Biochemist: The target is a plasmid stabilization system protein from Cytophagales, with this sequence: MQYHFEVKEEAADEISDAFTWYEGQKEGLGVEFVNLLEGYFNRITENPLLYPIGSGEERVAVLKRFPYKVVYGIEKETIVVYAVFHTSRNPEDLER

The starting antibody Fv, numbered sequentially along each chain, is: VH: EVQLQQSGPELVKPGASVKISCKASGYSDDDDPMNWMKQSPEKSLEWIGEIEDDDLKTTDNQKFKAKATLTVDKSSSTAYMQLKSLTSEDSAVYYCARGQKFYWGQGTSVTVSS VL: DIVLTQSPASLAVSLGQRATISCRASESRRILGPLFRQWYQQKPGQPPKVLIYAFSFRLSGVPARFSGSGSGTDFSLNIHPVEEDDIAMYFCQQRYFFRQTFGGGTKLEIK

Predicted structure:
Amino acid sequence: MQYHFEVKEEAADEISDAFTWYEGQKEGLGVEFVNLLEGYFNRITENPLLYPIGSGEERVAVLKRFPYKVVYGIEKETIVVYAVFHTSRNPEDLER
Amino acid sequence: EVQLQQSGPELVKPGASVKISCKASGYSDDDDPMNWMKQSPEKSLEWIGEIEDDDLKTTDNQKFKAKATLTVDKSSSTAYMQLKSLTSEDSAVYYCARGQKFYWGQGTSVTVSS
Amino acid sequence: DIVLTQSPASLAVSLGQRATISCRASESRRILGPLFRQWYQQKPGQPPKVLIYAFSFRLSGVPARFSGSGSGTDFSLNIHPVEEDDIAMYFCQQRYFFRQTFGGGTKLEIK
Repeated sequence: MQYHFEVKEEAADEISDAFTWYEGQKEGLGVEFVNLLEGYFNRITENPLLYPIGSGEERVAVLKRFPYKVVYGIEKETIVVYAVFHTSRNPEDLER
Repeated sequence: EVQLQQSGPELVKPGASVKISCKASGYSDDDDPMNWMKQSPEKSLEWIGEIEDDDLKTTDNQKFKAKATLTVDKSSSTAYMQLKSLTSEDSAVYYCARGQKFYWGQGTSVTVSS
Repeated sequence: DIVLTQSPASLAVSLGQRATISCRASESRRILGPLFRQWYQQKPGQPPKVLIYAFSFRLSGVPARFSGSGSGTDFSLNIHPVEEDDIAMYFCQQRYFFRQTFGGGTKLEIK
């Protein structure tokens, strides 16, 4: 089954902010971050149930190398990325 | 600081196979996949695929799935691409690239001659 | 499939003037597309070299006369002022999901 894939505007903003932060630390590090993140999106698209449920019906993929996690869910035939959070964020941020 | 050294030019007959090597030197990054590109004589660039060092997983351009096989030998920091069943359409310069394509090898010319 | 239509195929520009190379994705409705767009320069006998990544970020060591911009499915490389060292082939690229696609290339010459 092929799912549609959507990134919420808030999640896209979080990704762009992280990209900019990592580019400020080291040239090309932001590119490494978004390419790794895309790999997680590809794996989620291939198997939406791959990563564990974190809260409610939302699933959480924890990134290697970068202290970030992807919060996503499945809405009918669409995978929706709700957030891309720094792992040291308050747990309450995962329940939005 | 990352340098990629590719194997030398190949002149081969139709139907043969070749194996191109790409040796990485400098700091190794296990999450930085090796990419392979084909550049035809008319200067067009095509992405062939990529292979990840840590889990050896490949992501391939479907066009090249039956043509190219990507492997890595981590002990020698060397990536390989094997091209099989060569035809004149496979005559090209082949590049490896790493660091999100910020670092490219010098290219390997493959000439398929009848 | 995403096709990148790069134009023009050939461009002749006087020294000191502006060169603009355009790239259009055949279909891109993805909000993150710009983060995966790059521009390359290739001089004869050399591998391609990244100039611009994430559509507008200049790689360290690339002269400030190179800049990238874009909106929607369109993105461009600007060179101003053009110098003799800029004679080369230029390629756009976009990556997203299972596809990496290069534009057809633009040959820049000095007239």

All structures and binding outcomes here are computed predictions, and none comes from an experiment.

The first trial is light Phe36Gln, in CDR-L1. How does it fare?

Structural biologist: It ranks higher and becomes the parent, the design that further substitutions build on. Phenylalanine rests against target Val34 and Glu38. Glutamine keeps the Val34 contact and hydrogen-bonds to target Asn35 and Glu38, so an amide seems better suited to this partly polar stretch of helix.

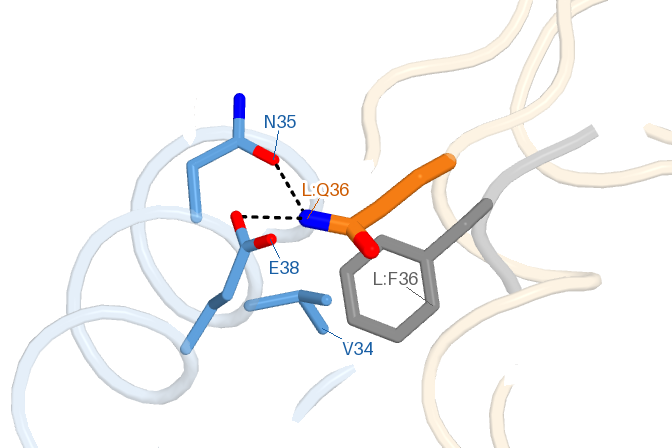
Light Phe36Gln beside target Val34, Asn35 and Glu38, with the old side chain gray, the new one orange and the target's residues blue. Each close-up shows one of several predicted models, with close polar atoms joined by dashes; a bond that most other predictions lack is treated as absent in the text.

Biochemist: What about light Pro34Leu, in the same loop?

Structural biologist: Computed binding goes down, so proline stays. Neither residue holds a steady contact with the target, yet the pose shifts and neighboring light Leu35 loses target Val34. Proline's rigid ring may help shape the loop.

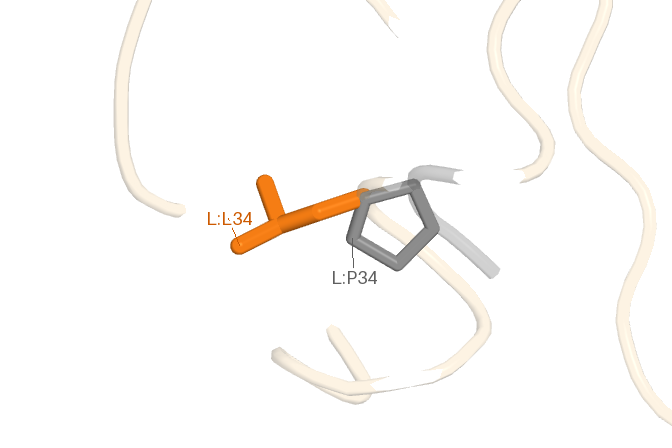
Light Pro34Leu, with no target residue near enough to draw.

Biochemist: And light Phe97Ile, in CDR-L3?

Structural biologist: That is expected to hurt. Phenylalanine lies against target Asn42 and makes a backbone hydrogen bond with target Glu38, whereas isoleucine only grazes Glu38. Branching so near the backbone may disturb the fit.

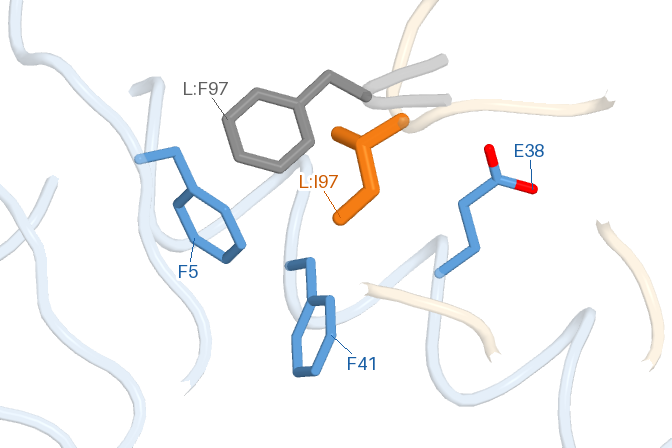
Light Phe97Ile near target Phe5, Glu38 and Phe41, with the old binder overlaid on the new pose.

Biochemist: What does light Phe97Pro do?

Structural biologist: It ranks lower, and the parent keeps phenylalanine. Proline just brushes target Glu38 and Asn42, and the backbone hydrogen bond disappears, plausibly because proline has no amide hydrogen to donate.

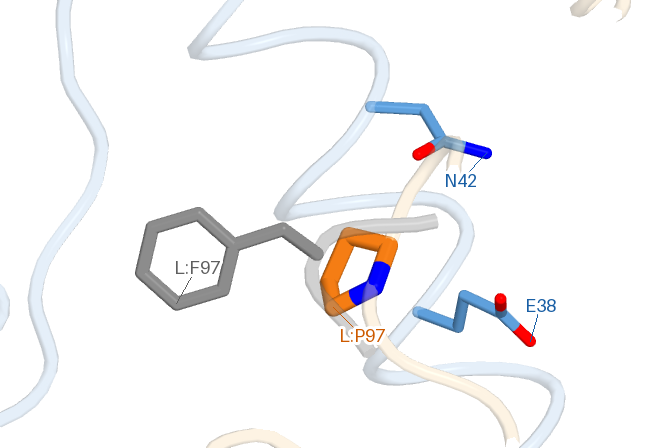
Light Phe97Pro near target Glu38 and Asn42, with the old binder overlaid on the new pose.

Biochemist: How about light Tyr53Gln, in the framework?

Structural biologist: Computed binding goes down sharply. Tyrosine hydrogen-bonds to target Glu23 and nestles against target Glu23, Glu27 and Val31. With glutamine, the complex cannot be modelled reliably, so I can only infer that a flexible amide is a poor replacement for the ring.

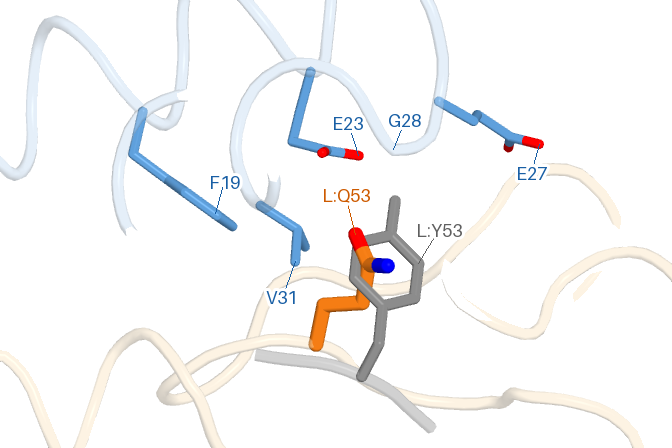
Light Tyr53Gln with target Phe19, Glu23, Glu27, Gly28 and Val31.

Biochemist: Light Tyr53Phe keeps the ring. What happens then?

Structural biologist: It ranks far lower, and the binder's placement is again uncertain. Only the hydroxyl is removed, which suggests that the hydrogen bond to target Glu23 matters and that a ring alone is insufficient.

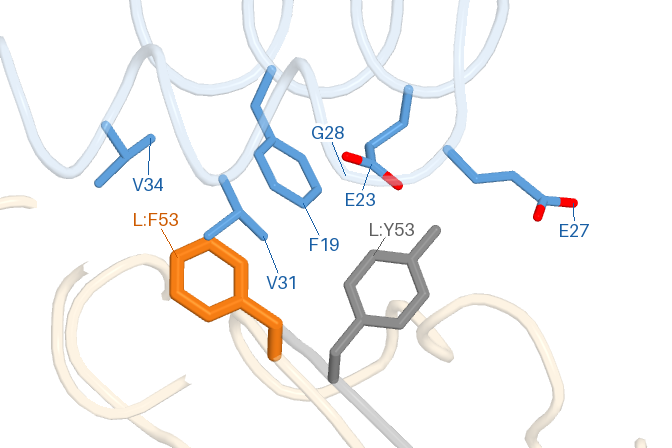
Light Tyr53Phe with target Phe19, Glu23, Glu27, Gly28, Val31 and Val34.

Biochemist: Back in CDR-L1, what comes of light Arg30Gly?

Structural biologist: The ranking is essentially unchanged, and the substitution is not carried forward. Arginine's contact with target Phe5 goes, as does that of light Ile31 with target Val7. These contacts with the target's strand appear to contribute little.

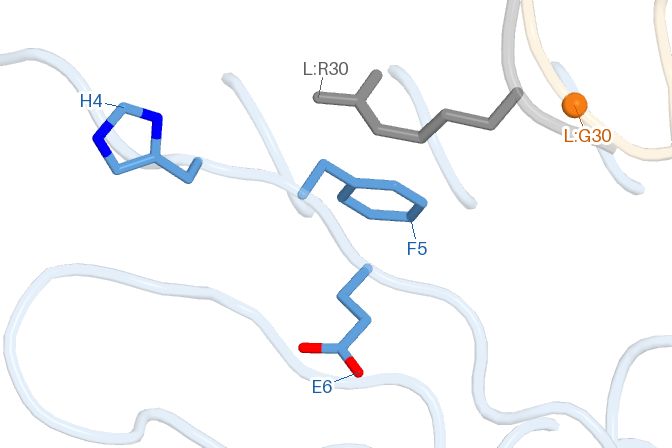
Light Arg30Gly beside target His4, Phe5 and Glu6.

Biochemist: What about heavy Phe102Tyr, in CDR-H3?

Structural biologist: It is expected to hurt badly. Phenylalanine sits against Glu27 and Gly28 in a target loop, and tyrosine yields no trustworthy pose. Perhaps the added hydroxyl lacks room or a bonding partner, but there are no reliable new contacts to confirm that.

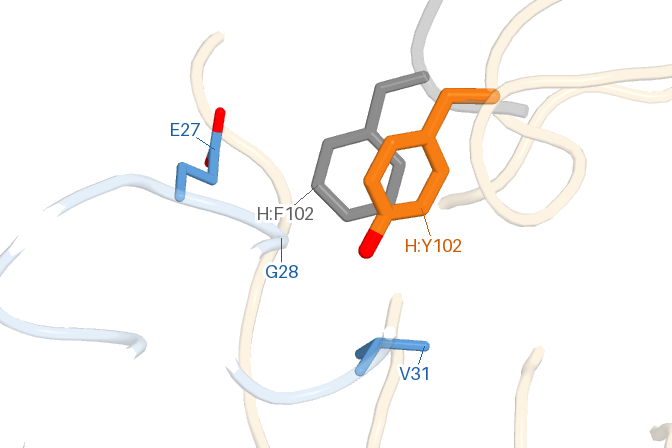
Heavy Phe102Tyr beside target Glu27, Gly28 and Val31.

Biochemist: And heavy Gln100Ser, in that same CDR?

Structural biologist: Computed binding stays about level, and the parent keeps glutamine. It touches target Val31 and Glu32 and hydrogen-bonds to target Asn35, while the shorter serine scarcely reaches Val31 and Asn35. The pose shifts, and heavy Asp29 gains a salt bridge with target Arg65, which may offset the loss.

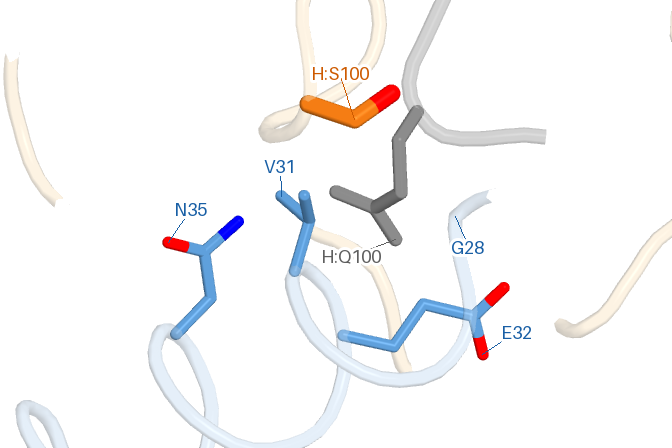
Heavy Gln100Ser with target Gly28, Val31, Glu32 and Asn35.

Biochemist: How does light Tyr53Leu compare with the parent?

Structural biologist: It ranks much lower, with no dependable model of the complex. Leucine could offer a hydrophobic surface to target Val31, but it has neither tyrosine's flat ring nor any group to bond with target Glu23.

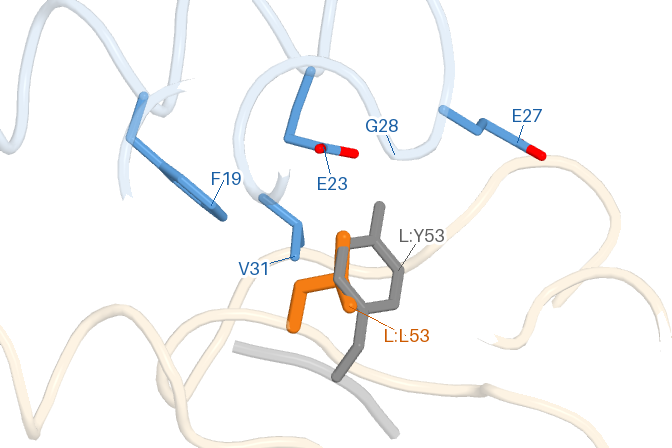
Light Tyr53Leu with target Phe19, Glu23, Glu27, Gly28 and Val31.

Biochemist: Light Tyr53Arg puts a positive charge there. What is the result?

Structural biologist: A steep drop in computed binding. Arginine could in principle pair with target Glu23 or Glu27, yet no convincing pose emerges. Opposite charge apparently cannot replace the fit of tyrosine.

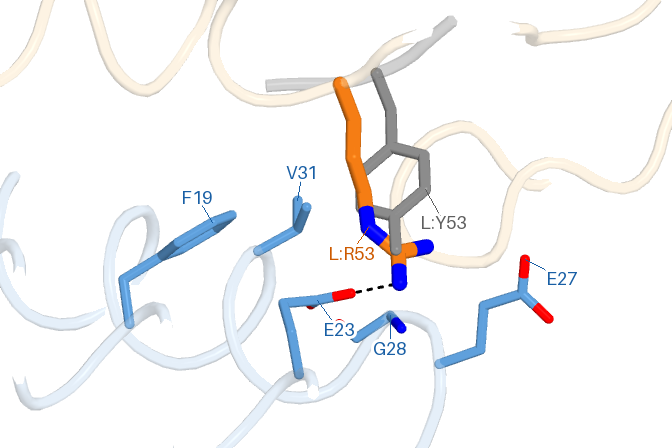
Light Tyr53Arg with target Phe19, Glu23, Glu27, Gly28 and Val31.

Biochemist: What about light Gln36Asn, which shortens the amide by one carbon?

Structural biologist: That trial ranks lower. Asparagine retains the hydrogen bond to target Glu38 but gives up the one to target Asn35 and the contact with target Val34. Glutamine's extra length probably lets it reach all three.

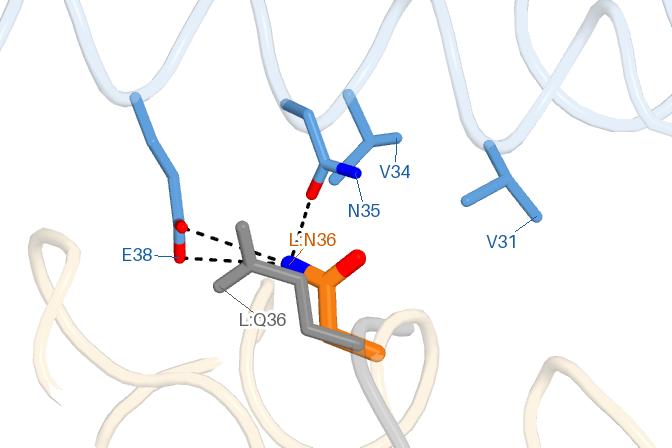
Light Gln36Asn beside target Val31, Val34, Asn35 and Glu38.

Biochemist: And light Tyr53His, with a polar ring?

Structural biologist: Computed binding goes far down, so tyrosine stays. Histidine still hydrogen-bonds to target Glu23 and touches both it and target Val31, losing only target Glu27. The contacts hardly explain so large a fall, but they suggest that the bond is insufficient without tyrosine's size and geometry.

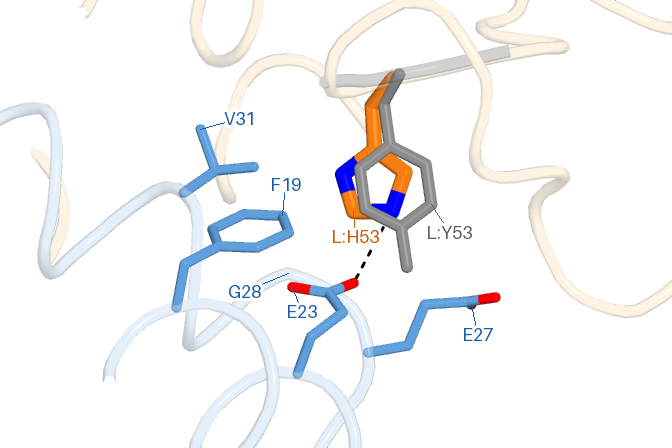
Light Tyr53His with target Phe19, Glu23, Glu27, Gly28 and Val31.

Biochemist: How does light Gln36His turn out?

Structural biologist: It is expected to hurt, so glutamine remains. Histidine keeps the contact with target Val34 and the hydrogen bond to target Asn35, but not the bond to target Glu38. Light Arg95 also loses its salt bridge to that glutamate, although light Arg30 gains one. Of the residues tried here, only glutamine bonds to both partners, which may be its advantage.

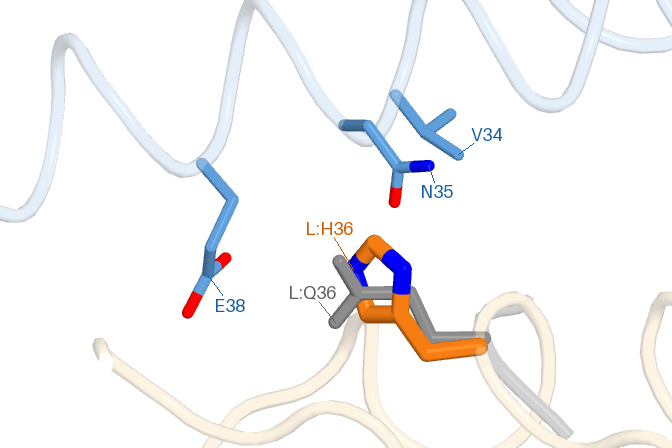
Light Gln36His beside target Val34, Asn35 and Glu38.

Biochemist: What happens with light Leu32Gln, in CDR-L1?

Structural biologist: The design ranks lower. Leucine fits against target Val34, Leu37, Glu38 and Phe41, a largely hydrophobic helix face. Glutamine finds no lasting contact, the pose moves, and light Gln36 loses its bond to target Glu38. This patch seems to need a nonpolar partner.

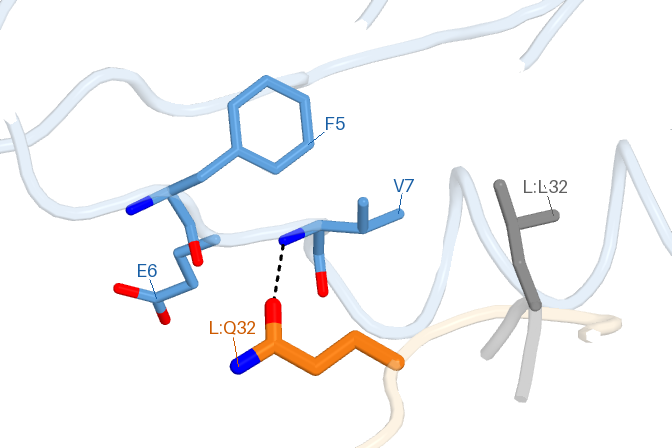
Light Leu32Gln near target Phe5, Glu6 and Val7, with the old binder overlaid on the new pose.

Biochemist: And heavy Asp32Tyr, in CDR-H1?

Structural biologist: Computed binding goes up, and this becomes the parent. Aspartate holds a negative charge close to target Glu32. Tyrosine instead leans on that glutamate and hydrogen-bonds to it and to target Lys26. Elsewhere, heavy Glu52 and Asp55 gain salt bridges with target Lys64, and light Arg30 bonds to the backbone of target Val7. Relief of repulsion and the new bonds may both contribute.

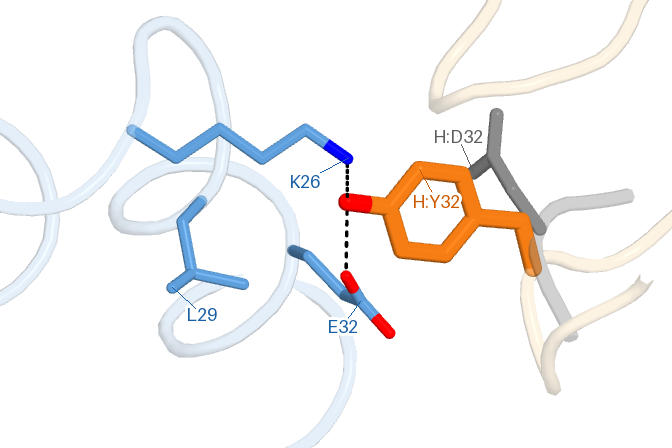
Heavy Asp32Tyr beside target Lys26, Leu29 and Glu32.

Biochemist: What does light Gly33Leu, in CDR-L1, do to that parent?

Structural biologist: It ranks far lower, so glycine stays. Glycine has no stable target contact, while leucine reaches target Ile15, Val34 and Glu38. However, the pose shifts, breaking the links from heavy Tyr32 to target Lys26, heavy Glu52 to target Lys64 and light Arg29 to target Asn42. The added bulk probably costs more across the interface than it gains locally.

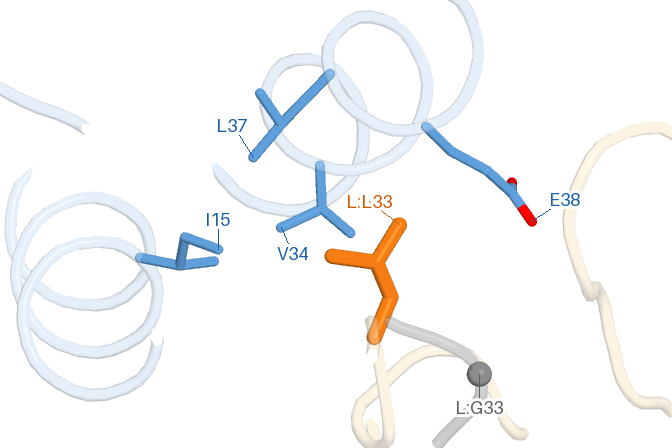
Light Gly33Leu with target Ile15, Val34, Leu37 and Glu38.

Biochemist: Which design is best overall?

Structural biologist: Light Phe36Gln + heavy Asp32Tyr, which ranks far higher than the start and has a confidently predicted interface. Its sequence is: VH: EVQLQQSGPELVKPGASVKISCKASGYSDDDYPMNWMKQSPEKSLEWIGEIEDDDLKTTDNQKFKAKATLTVDKSSSTAYMQLKSLTSEDSAVYYCARGQKFYWGQGTSVTVSS VL: DIVLTQSPASLAVSLGQRATISCRASESRRILGPLQRQWYQQKPGQPPKVLIYAFSFRLSGVPARFSGSGSGTDFSLNIHPVEEDDIAMYFCQQRYFFRQTFGGGTKLEIK

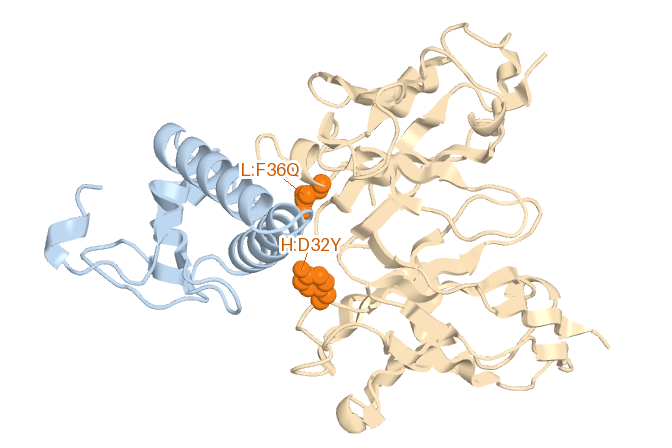
The whole final complex, with the target pale blue, the binder pale orange and the side chains that differ from the start as orange spheres.

Biochemist: So what does this target want from a binder?

Structural biologist: The predictions favor side chains that both pack and hydrogen-bond around its glutamates: light Tyr53 at target Glu23, heavy Tyr32 at target Glu32 and Lys26, and light Gln36 at target Glu38 and Asn35. They also favor nonpolar light Leu32 on the hydrophobic helix face, heavy Phe102 against target Glu27 and Gly28, and light Phe97 beside target Asn42. Complementary charges complete the modelled interface, with light Arg95 meeting target Glu38, and heavy Glu52 and Asp55 meeting target Lys64.

They argue against an acid next to target Glu32, replacing light Tyr53, adding a hydroxyl to heavy Phe102, or putting leucine in place of light Gly33 or Pro34, which probably shape their loop. Light Arg30 and heavy Gln100 look more tolerant, though that rests on one substitution each.